Researcher: How does a binder grip a site where acidic side chains surround a few hydrophobic ones and exposed strand backbone needs hydrogen-bond partners? The target is a DUF4926 domain-containing protein from Pseudomonadota, and the binder is a nanobody.

The target sequence is: MKLLDVVALLEPIPKQHLLRGQVGTVVEELDPGYVEVEFLVGDDYITLAVAADRLMPLHYTPNKSIRAA

The starting nanobody is: QVQLQESGGGLVQPGGSLRLSCAASGFTLSRSTMYWVRQAPEKGLEWVSTIGRTGKITYYADSVKGRFTVSRDNAKNTLYLQMNSLKPEDAAQYYCAKAFFASGYDEFAYRGQGTQVTVSS

Folding the sequences together gives this model.
Amino acid sequence: MKLLDVVALLEPIPKQHLLRGQVGTVVEELDPGYVEVEFLVGDDYITLAVAADRLMPLHYTPNKSIRAA
Amino acid sequence: QVQLQESGGGLVQPGGSLRLSCAASGFTLSRSTMYWVRQAPEKGLEWVSTIGRTGKITYYADSVKGRFTVSRDNAKNTLYLQMNSLKPEDAAQYYCAKAFFASGYDEFAYRGQGTQVTVSS
Repeated sequence: MKLLDVVALLEPIPKQHLLRGQVGTVVEELDPGYVEVEFLVGDDYITLAVAADRLMPLHYTPNKSIRAA
Repeated sequence: QVQLQESGGGLVQPGGSLRLSCAASGFTLSRSTMYWVRQAPEKGLEWVSTIGRTGKITYYADSVKGRFTVSRDNAKNTLYLQMNSLKPEDAAQYYCAKAFFASGYDEFAYRGQGTQVTVSS
């Protein structure tokens, strides 16, 4: 899991009003197995360090398998 | 490296007010959501408040809603907690922190030394 990856929460974080499936962006790589993730909530950002195994990487760009050389 | 320093604690009477401050060095607060947490004797850390990166979203624990107000001054790299209508159960060591979520539980690994709030009759 790398910087600027787009990810989704596998479990909610109720205290921060973040839902299962909440989409965020990795903004920092931390110690092994952890990343800092930024979630857009309303017109602000909620960021926290999250264990990588609590996140699902998202591949939302179509046609990734077709690349010009 | 990352240092957070809380200040503004003290002794107040029930119903009194205090304003806590948190100064950061080694990182820029304006890029981070920040948290206030507290720890009373013989208790674990209790989440108190969350403030979004720009200060537009604020969340509070039910026990402090309507009495505490979190704010930030990103130009000064400083976080504040205004505490009004203080109660004996608010007495604790208060910390500003960055959150760390693992295994369905929030942890606040990045915090300062804290500032003591004492509420006495």

Modeller: Its CDR1 and CDR2 loops meet the target strand from Asp44 to Thr47, while CDR3 continues along Leu48 to Ala51. Numbering is sequential along each chain, without an antibody scheme. All structures and outcomes here are computed predictions, not measurements.

Researcher: What does Arg53Tyr do in the binder's CDR2?

Modeller: It is favored by the calculation and becomes the working design. Arginine's salt bridge to target Glu38 becomes a hydrogen bond, and the ring rests against target Glu38 and Thr47 as well as Tyr45. That broader packing may outweigh the loss of binder Phe101's backbone bonds to target Ala49 and Ala51.

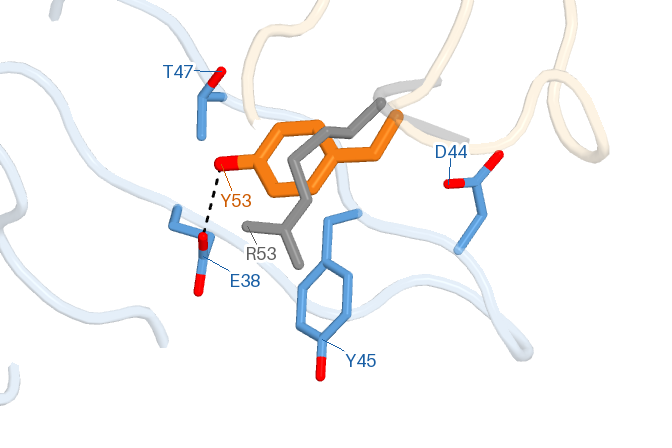
Arg53Tyr is shown with the old side chain gray, the new one orange, and target Glu38, Asp44, Tyr45 and Thr47 blue. Throughout, dashed lines are the polar contacts of just the one model drawn; the description keeps to bonds found in a majority of the models.

Researcher: And Thr50His+Tyr53Lys+Gly55Asn, all in CDR2?

Modeller: This mutant underperforms in silico. The original residues hydrogen-bond to target Gln16, Glu38 and Asp44, respectively. Their replacements cannot be placed reliably, and the blame cannot be divided from this mutant alone.

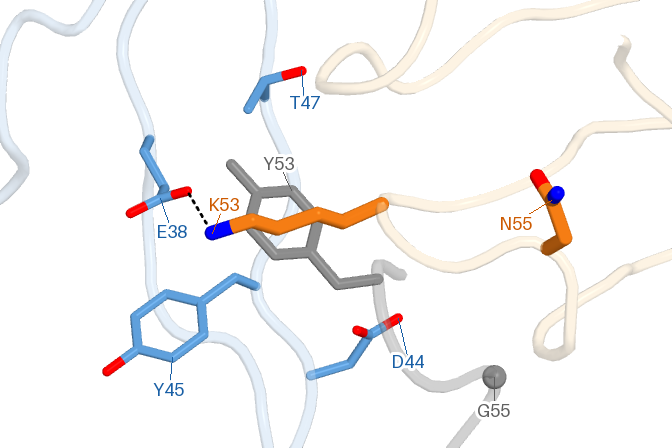
Tyr53Lys+Gly55Asn is shown with target Glu38, Asp44, Tyr45 and Thr47.

Researcher: What about Gly52Ser in the same loop?

Modeller: It is predicted to be harmful. Gly52 only grazes target Asp44, Tyr45 and Ile46. No dependable complex emerges with serine, perhaps because even a small side chain crowds the strand.

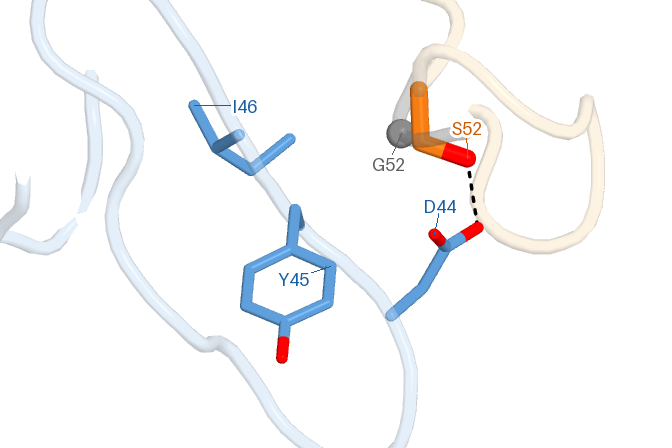
Gly52Ser appears beside target Asp44, Tyr45 and Ile46.

Researcher: How does Gly55Asn fare alone?

Modeller: The calculation disfavors it. Gly55 bonds through its backbone to target Asp44, and the mutant's placement is uncertain. Glycine may permit a turn that other residues adopt less easily.

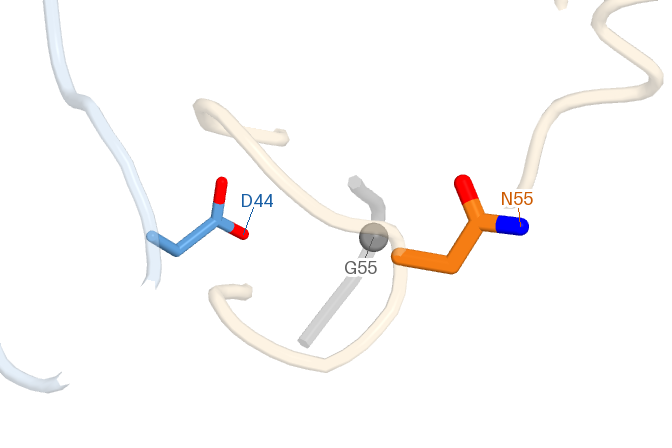
Gly55Asn is drawn with target Asp44.

Researcher: And reversing the neighboring charge with Lys56Asp?

Modeller: That underperforms in silico. Lys56 forms a salt bridge with target Asp43 and lies against Asp44. Aspartate would probably repel both, although the model offers no trustworthy arrangement to inspect.

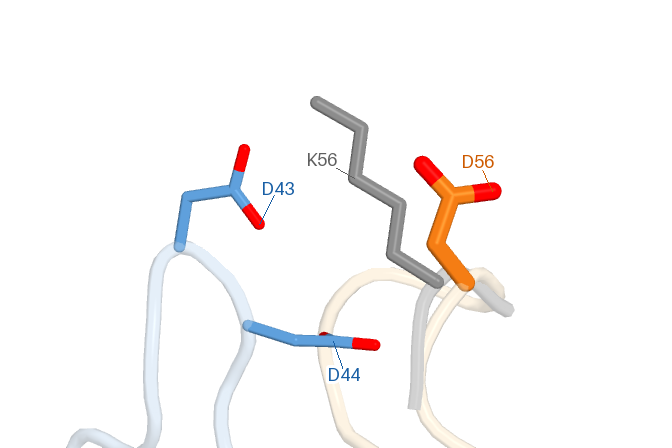
Lys56Asp is shown near target Asp43 and Asp44.

Researcher: What of Thr33Val+Thr54Ile+Tyr105Phe, one edit in each CDR?

Modeller: It is strongly disfavored by the calculation, with no settled binding geometry. Each edit removes a hydroxyl. Thr33 hydrogen-bonds to the target backbone at Tyr45 and Thr47, and Thr54 to target Asp44, whereas Tyr105 has no lasting contact. The threonine edits are the likelier causes, but neither is isolated.

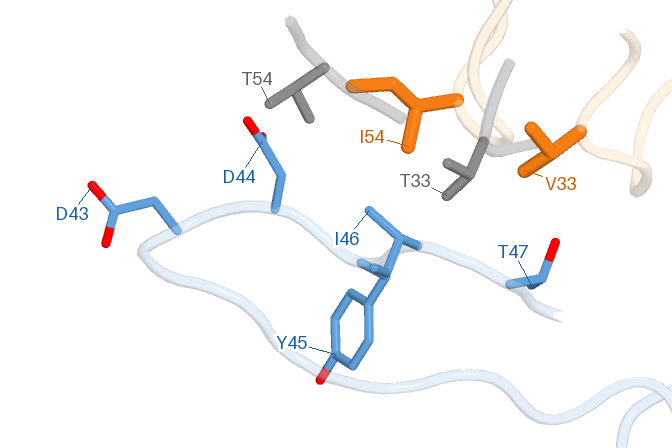
Thr33Val+Thr54Ile appears along target Asp43 through Thr47.

Researcher: What happens with Tyr59His, at the end of CDR2?

Modeller: It is predicted to be harmful. Tyrosine spans target Gln16, His17 and Ile46. The smaller, more polar histidine may bridge that loop and strand poorly, though its position is unresolved.

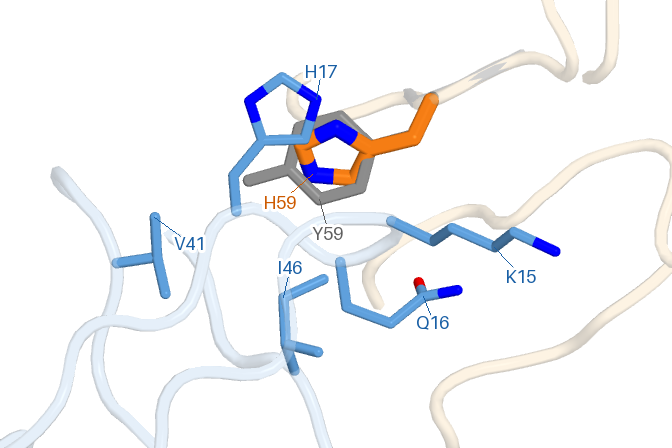
Tyr59His is drawn with target Gln16, His17 and Ile46.

Researcher: And Phe100Tyr in CDR3?

Modeller: The mutant underperforms in silico and cannot be positioned confidently. Phe100 only brushes target Ala49 in the working design, so the contacts do not explain the hydroxyl's cost.

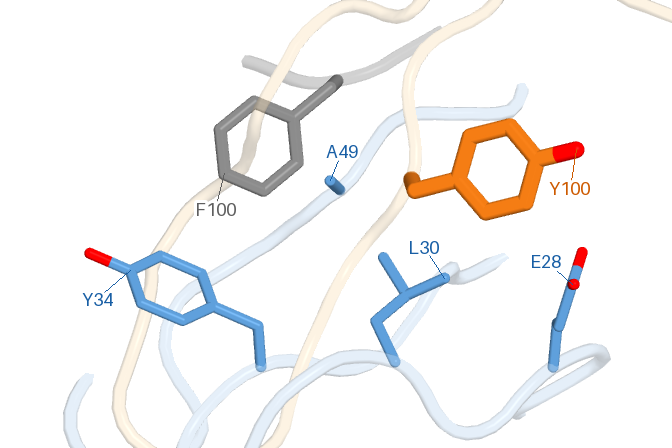
Phe100Tyr appears with target Glu28, Leu30, Tyr34 and Ala49.

Researcher: Back in CDR2, what does Gly55Arg do?

Modeller: It is disfavored by the calculation. Whether the backbone bond to target Asp44 survives is unclear, as the complex is poorly defined. Even a charge suited to this acidic patch is no substitute, suggesting again that glycine's backbone freedom matters.

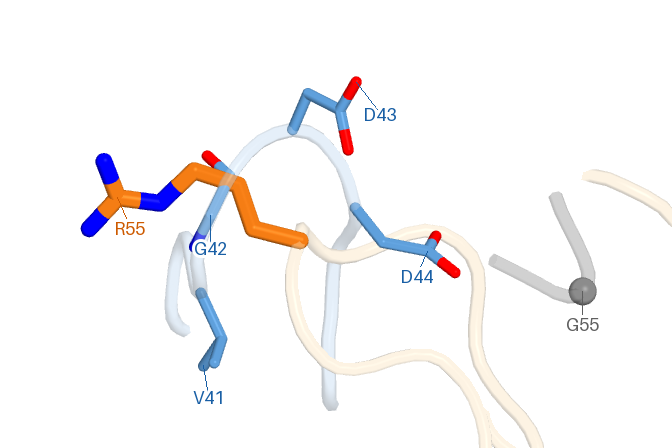
Gly55Arg is shown beside target Val41 through Asp44.

Researcher: How about Ser103Tyr in CDR3?

Modeller: It outperforms in silico and joins Tyr53 in the working design. Serine has no consistent partner, whereas tyrosine hydrogen-bonds to the backbone of target Glu11 and lies against Glu11, Ile13, Val50 and Arg54. Its length and polar tip plausibly suit this mixed surface.

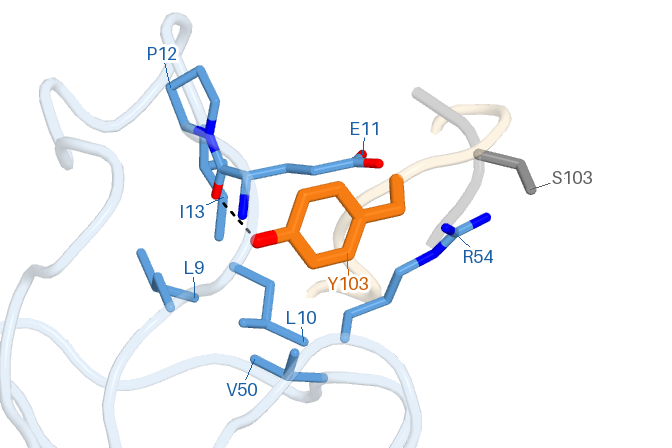
Ser103Tyr is drawn with target Glu11, Ile13, Val50 and Arg54.

Researcher: And Asp106Leu, farther along CDR3?

Modeller: It is predicted to be very harmful. Asp106 pairs with target Lys15, and leucine cannot make that salt bridge. The loss may explain why no convincing complex results.

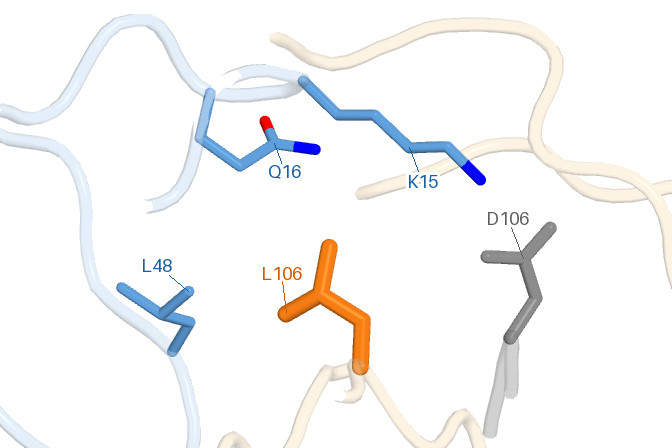
Asp106Leu appears with target Lys15, Gln16 and Leu48.

Researcher: What does Ser32Tyr do in CDR1?

Modeller: The calculation disfavors it. Serine makes no regular contact, and tyrosine merely skims target Thr47. So little changes that the contacts leave the result unexplained.

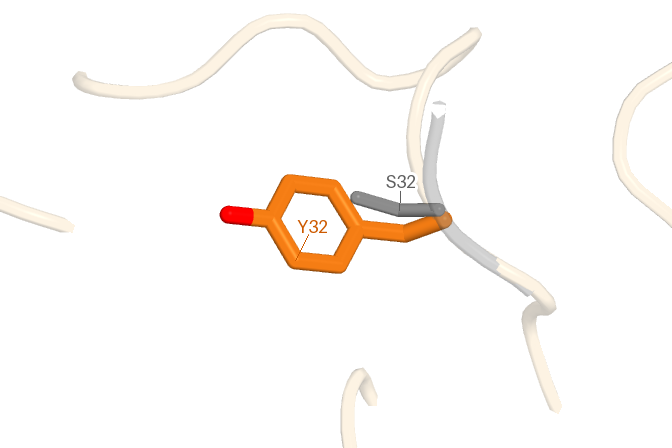
Ser32Tyr is shown with no target residue close enough to draw.

Researcher: And returning to arginine in CDR2 with Tyr53Arg?

Modeller: That underperforms in silico. The salt bridge to target Glu38 returns, but packing against target Glu38 and Thr47 goes. In this setting, the ring's coverage seems worth more than the charge.

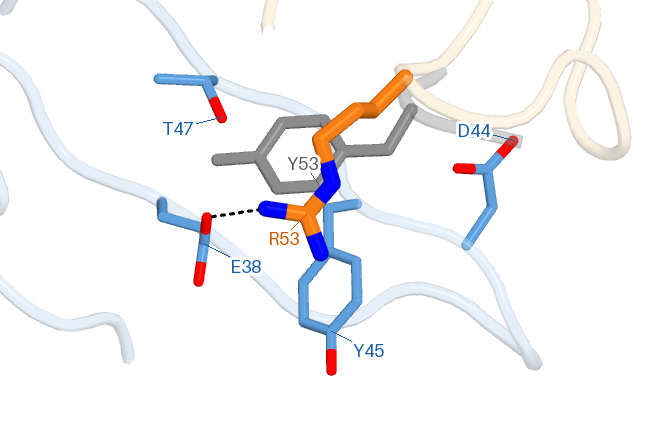
Tyr53Arg is drawn beside target Glu38, Asp44, Tyr45 and Thr47.

Researcher: What about Phe101Val in CDR3?

Modeller: The calculation strongly disfavors it. Phe101 rests on target Tyr34 and Ala49. Valine, short and branched near the backbone, may lose that reach or distort the loop, but the mutant's geometry is too uncertain to tell.

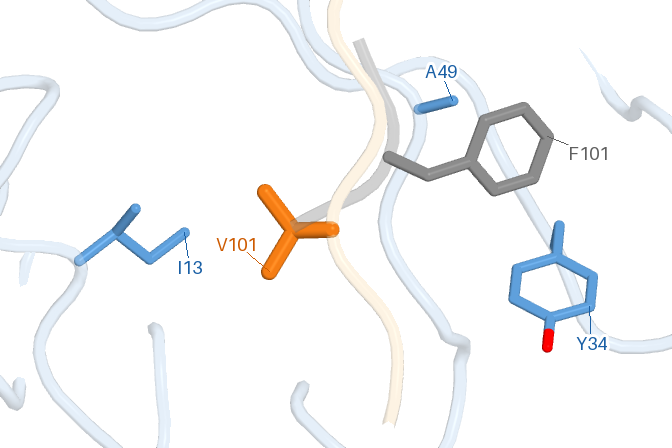
Phe101Val appears with target Ile13, Tyr34 and Ala49.

Researcher: How does Ser32Tyr+Tyr53Arg+Asp106Leu fare?

Modeller: It is predicted to be helpful, and all three edits enter the working design. Tyr32 now hydrogen-bonds to target Glu28 and leans on Glu36. Arg53 forms its salt bridge with target Glu38, and Leu106 exchanges aspartate's pairing with target Lys15 for hydrophobic contact with Ile13. Elsewhere, binder Ala99 gains packing on target Leu48 and a backbone bond to Ala49, while binder Lys98 loses its salt bridge to target Glu36.

Each edit alone underperforms against the same working design, so none earns the credit. Together they may seat the loops differently, giving Tyr32 and Leu106 partners they otherwise lack.

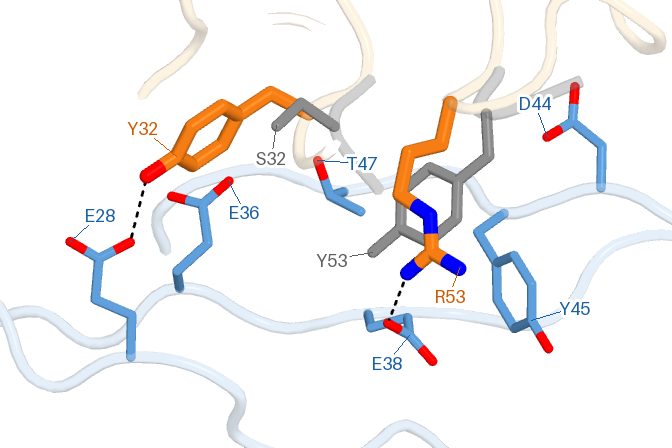
Ser32Tyr+Tyr53Arg is shown with target Glu28, Glu36, Glu38 and Tyr45.

Researcher: From there, what does Leu106Lys do?

Modeller: It underperforms badly in silico. Leucine's contact with target Ile13 disappears, and lysine finds no stable partner. Binder Tyr32 also loses target Glu28 and Glu36, which supports the idea that these two binder positions are coupled.

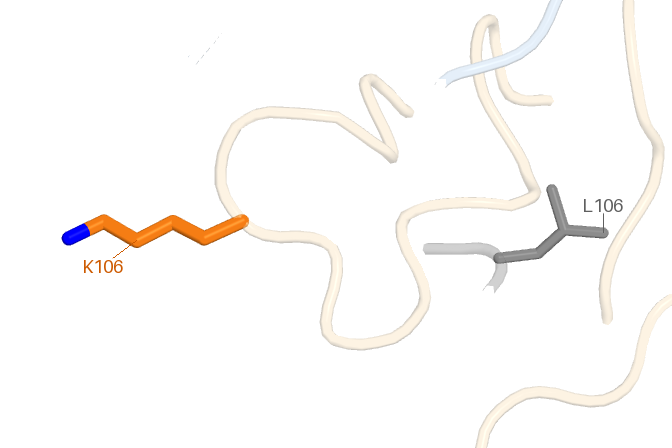
Leu106Lys appears with no target residue near enough to draw.

Researcher: And Tyr32Phe+Thr33Asn+Lys98Pro, across CDR1 and CDR3?

Modeller: This is predicted to be very harmful, with no reliable fit. Phenylalanine lacks the hydroxyl for target Glu28, and asparagine may not reproduce Thr33's bonds to the target strand. Lys98 hardly reaches target Glu36, but proline could bend the base of CDR3. These effects cannot be separated.

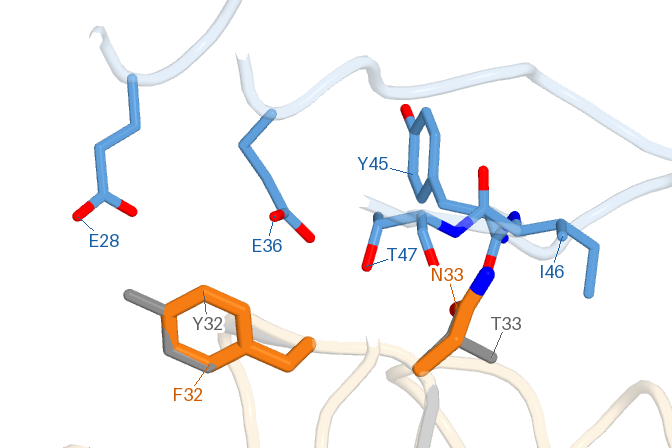
Tyr32Phe+Thr33Asn is drawn with target Glu28, Glu36 and Tyr45 through Thr47.

Researcher: What of Arg53Tyr+Thr54Lys+Phe101Val, in CDR2 and CDR3?

Modeller: It is heavily disfavored by the calculation. Arg53 pairs with target Glu38 and Thr54 bonds to target Asp44. Phe101 now lies against target Glu11 and Ile13, with backbone bonds to Ala49 and Ala51. The new contacts are unknown. Phe101Val is a suspect from its earlier result, though the background differs.

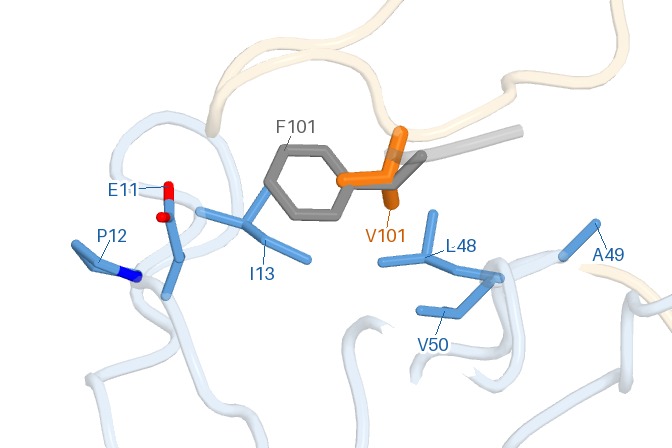
Phe101Val is shown with target Glu11 through Ile13 and Leu48 through Val50.

Researcher: And Thr33Leu+Arg53Val+Gly104Tyr, across the three loops?

Modeller: It underperforms by a wide margin in silico, so the working design stays. Leucine and valine cannot supply Thr33's side-chain bonding to the target strand or Arg53's salt bridge to target Glu38. Tyrosine may disturb Gly104's backbone bond to target Glu11. Without a credible complex, any of these could contribute.

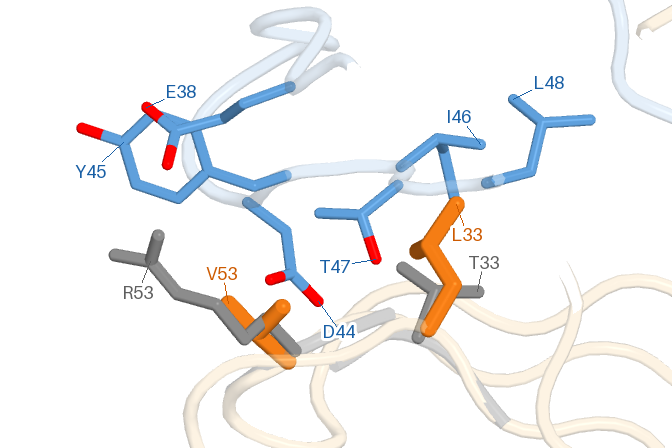
Thr33Leu+Arg53Val appears with target Glu38 and Asp44 through Leu48.

Researcher: Which design ranks highest overall?

Modeller: The one carrying Ser32Tyr+Ser103Tyr+Asp106Leu, with Arg53 as at the start. It far outperforms the starting nanobody in silico, and its predicted interface is moderately confident.

Its sequence is: QVQLQESGGGLVQPGGSLRLSCAASGFTLSRYTMYWVRQAPEKGLEWVSTIGRTGKITYYADSVKGRFTVSRDNAKNTLYLQMNSLKPEDAAQYYCAKAFFAYGYLEFAYRGQGTQVTVSS

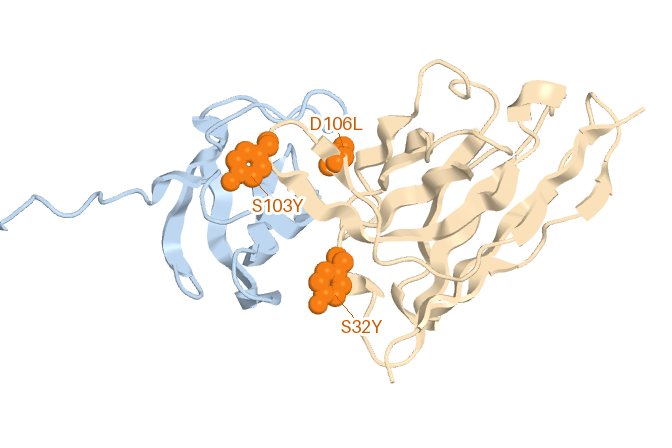
The whole complex shows the target in pale blue and the binder in pale orange, with side chains that differ from the start as orange spheres.

Researcher: So what does this target want from a binder?

Modeller: The predictions favor hydrogen bonds along its strand, from binder Thr33 and Thr54 and the backbones of Arg53, Ala99 and Phe101, though the threonines are changed only alongside other edits. They favor glycine at binder positions 52 and 55, Lys56 facing target Asp43, and aromatic bulk at binder Tyr59, Phe100, Phe101 and Tyr103.

Binder positions 32, 53 and 106 are best chosen together. Tyrosine is the preferred partner for target Glu38 alongside binder Ser32 and Asp106, but the set of Tyr32, Arg53 and Leu106 ranks higher.

The predictions argue against enlarging the CDR2 glycines, placing an acid at binder position 56, shrinking the side chains at 59 or 101, adding a hydroxyl at 100, or replacing Leu106 with lysine.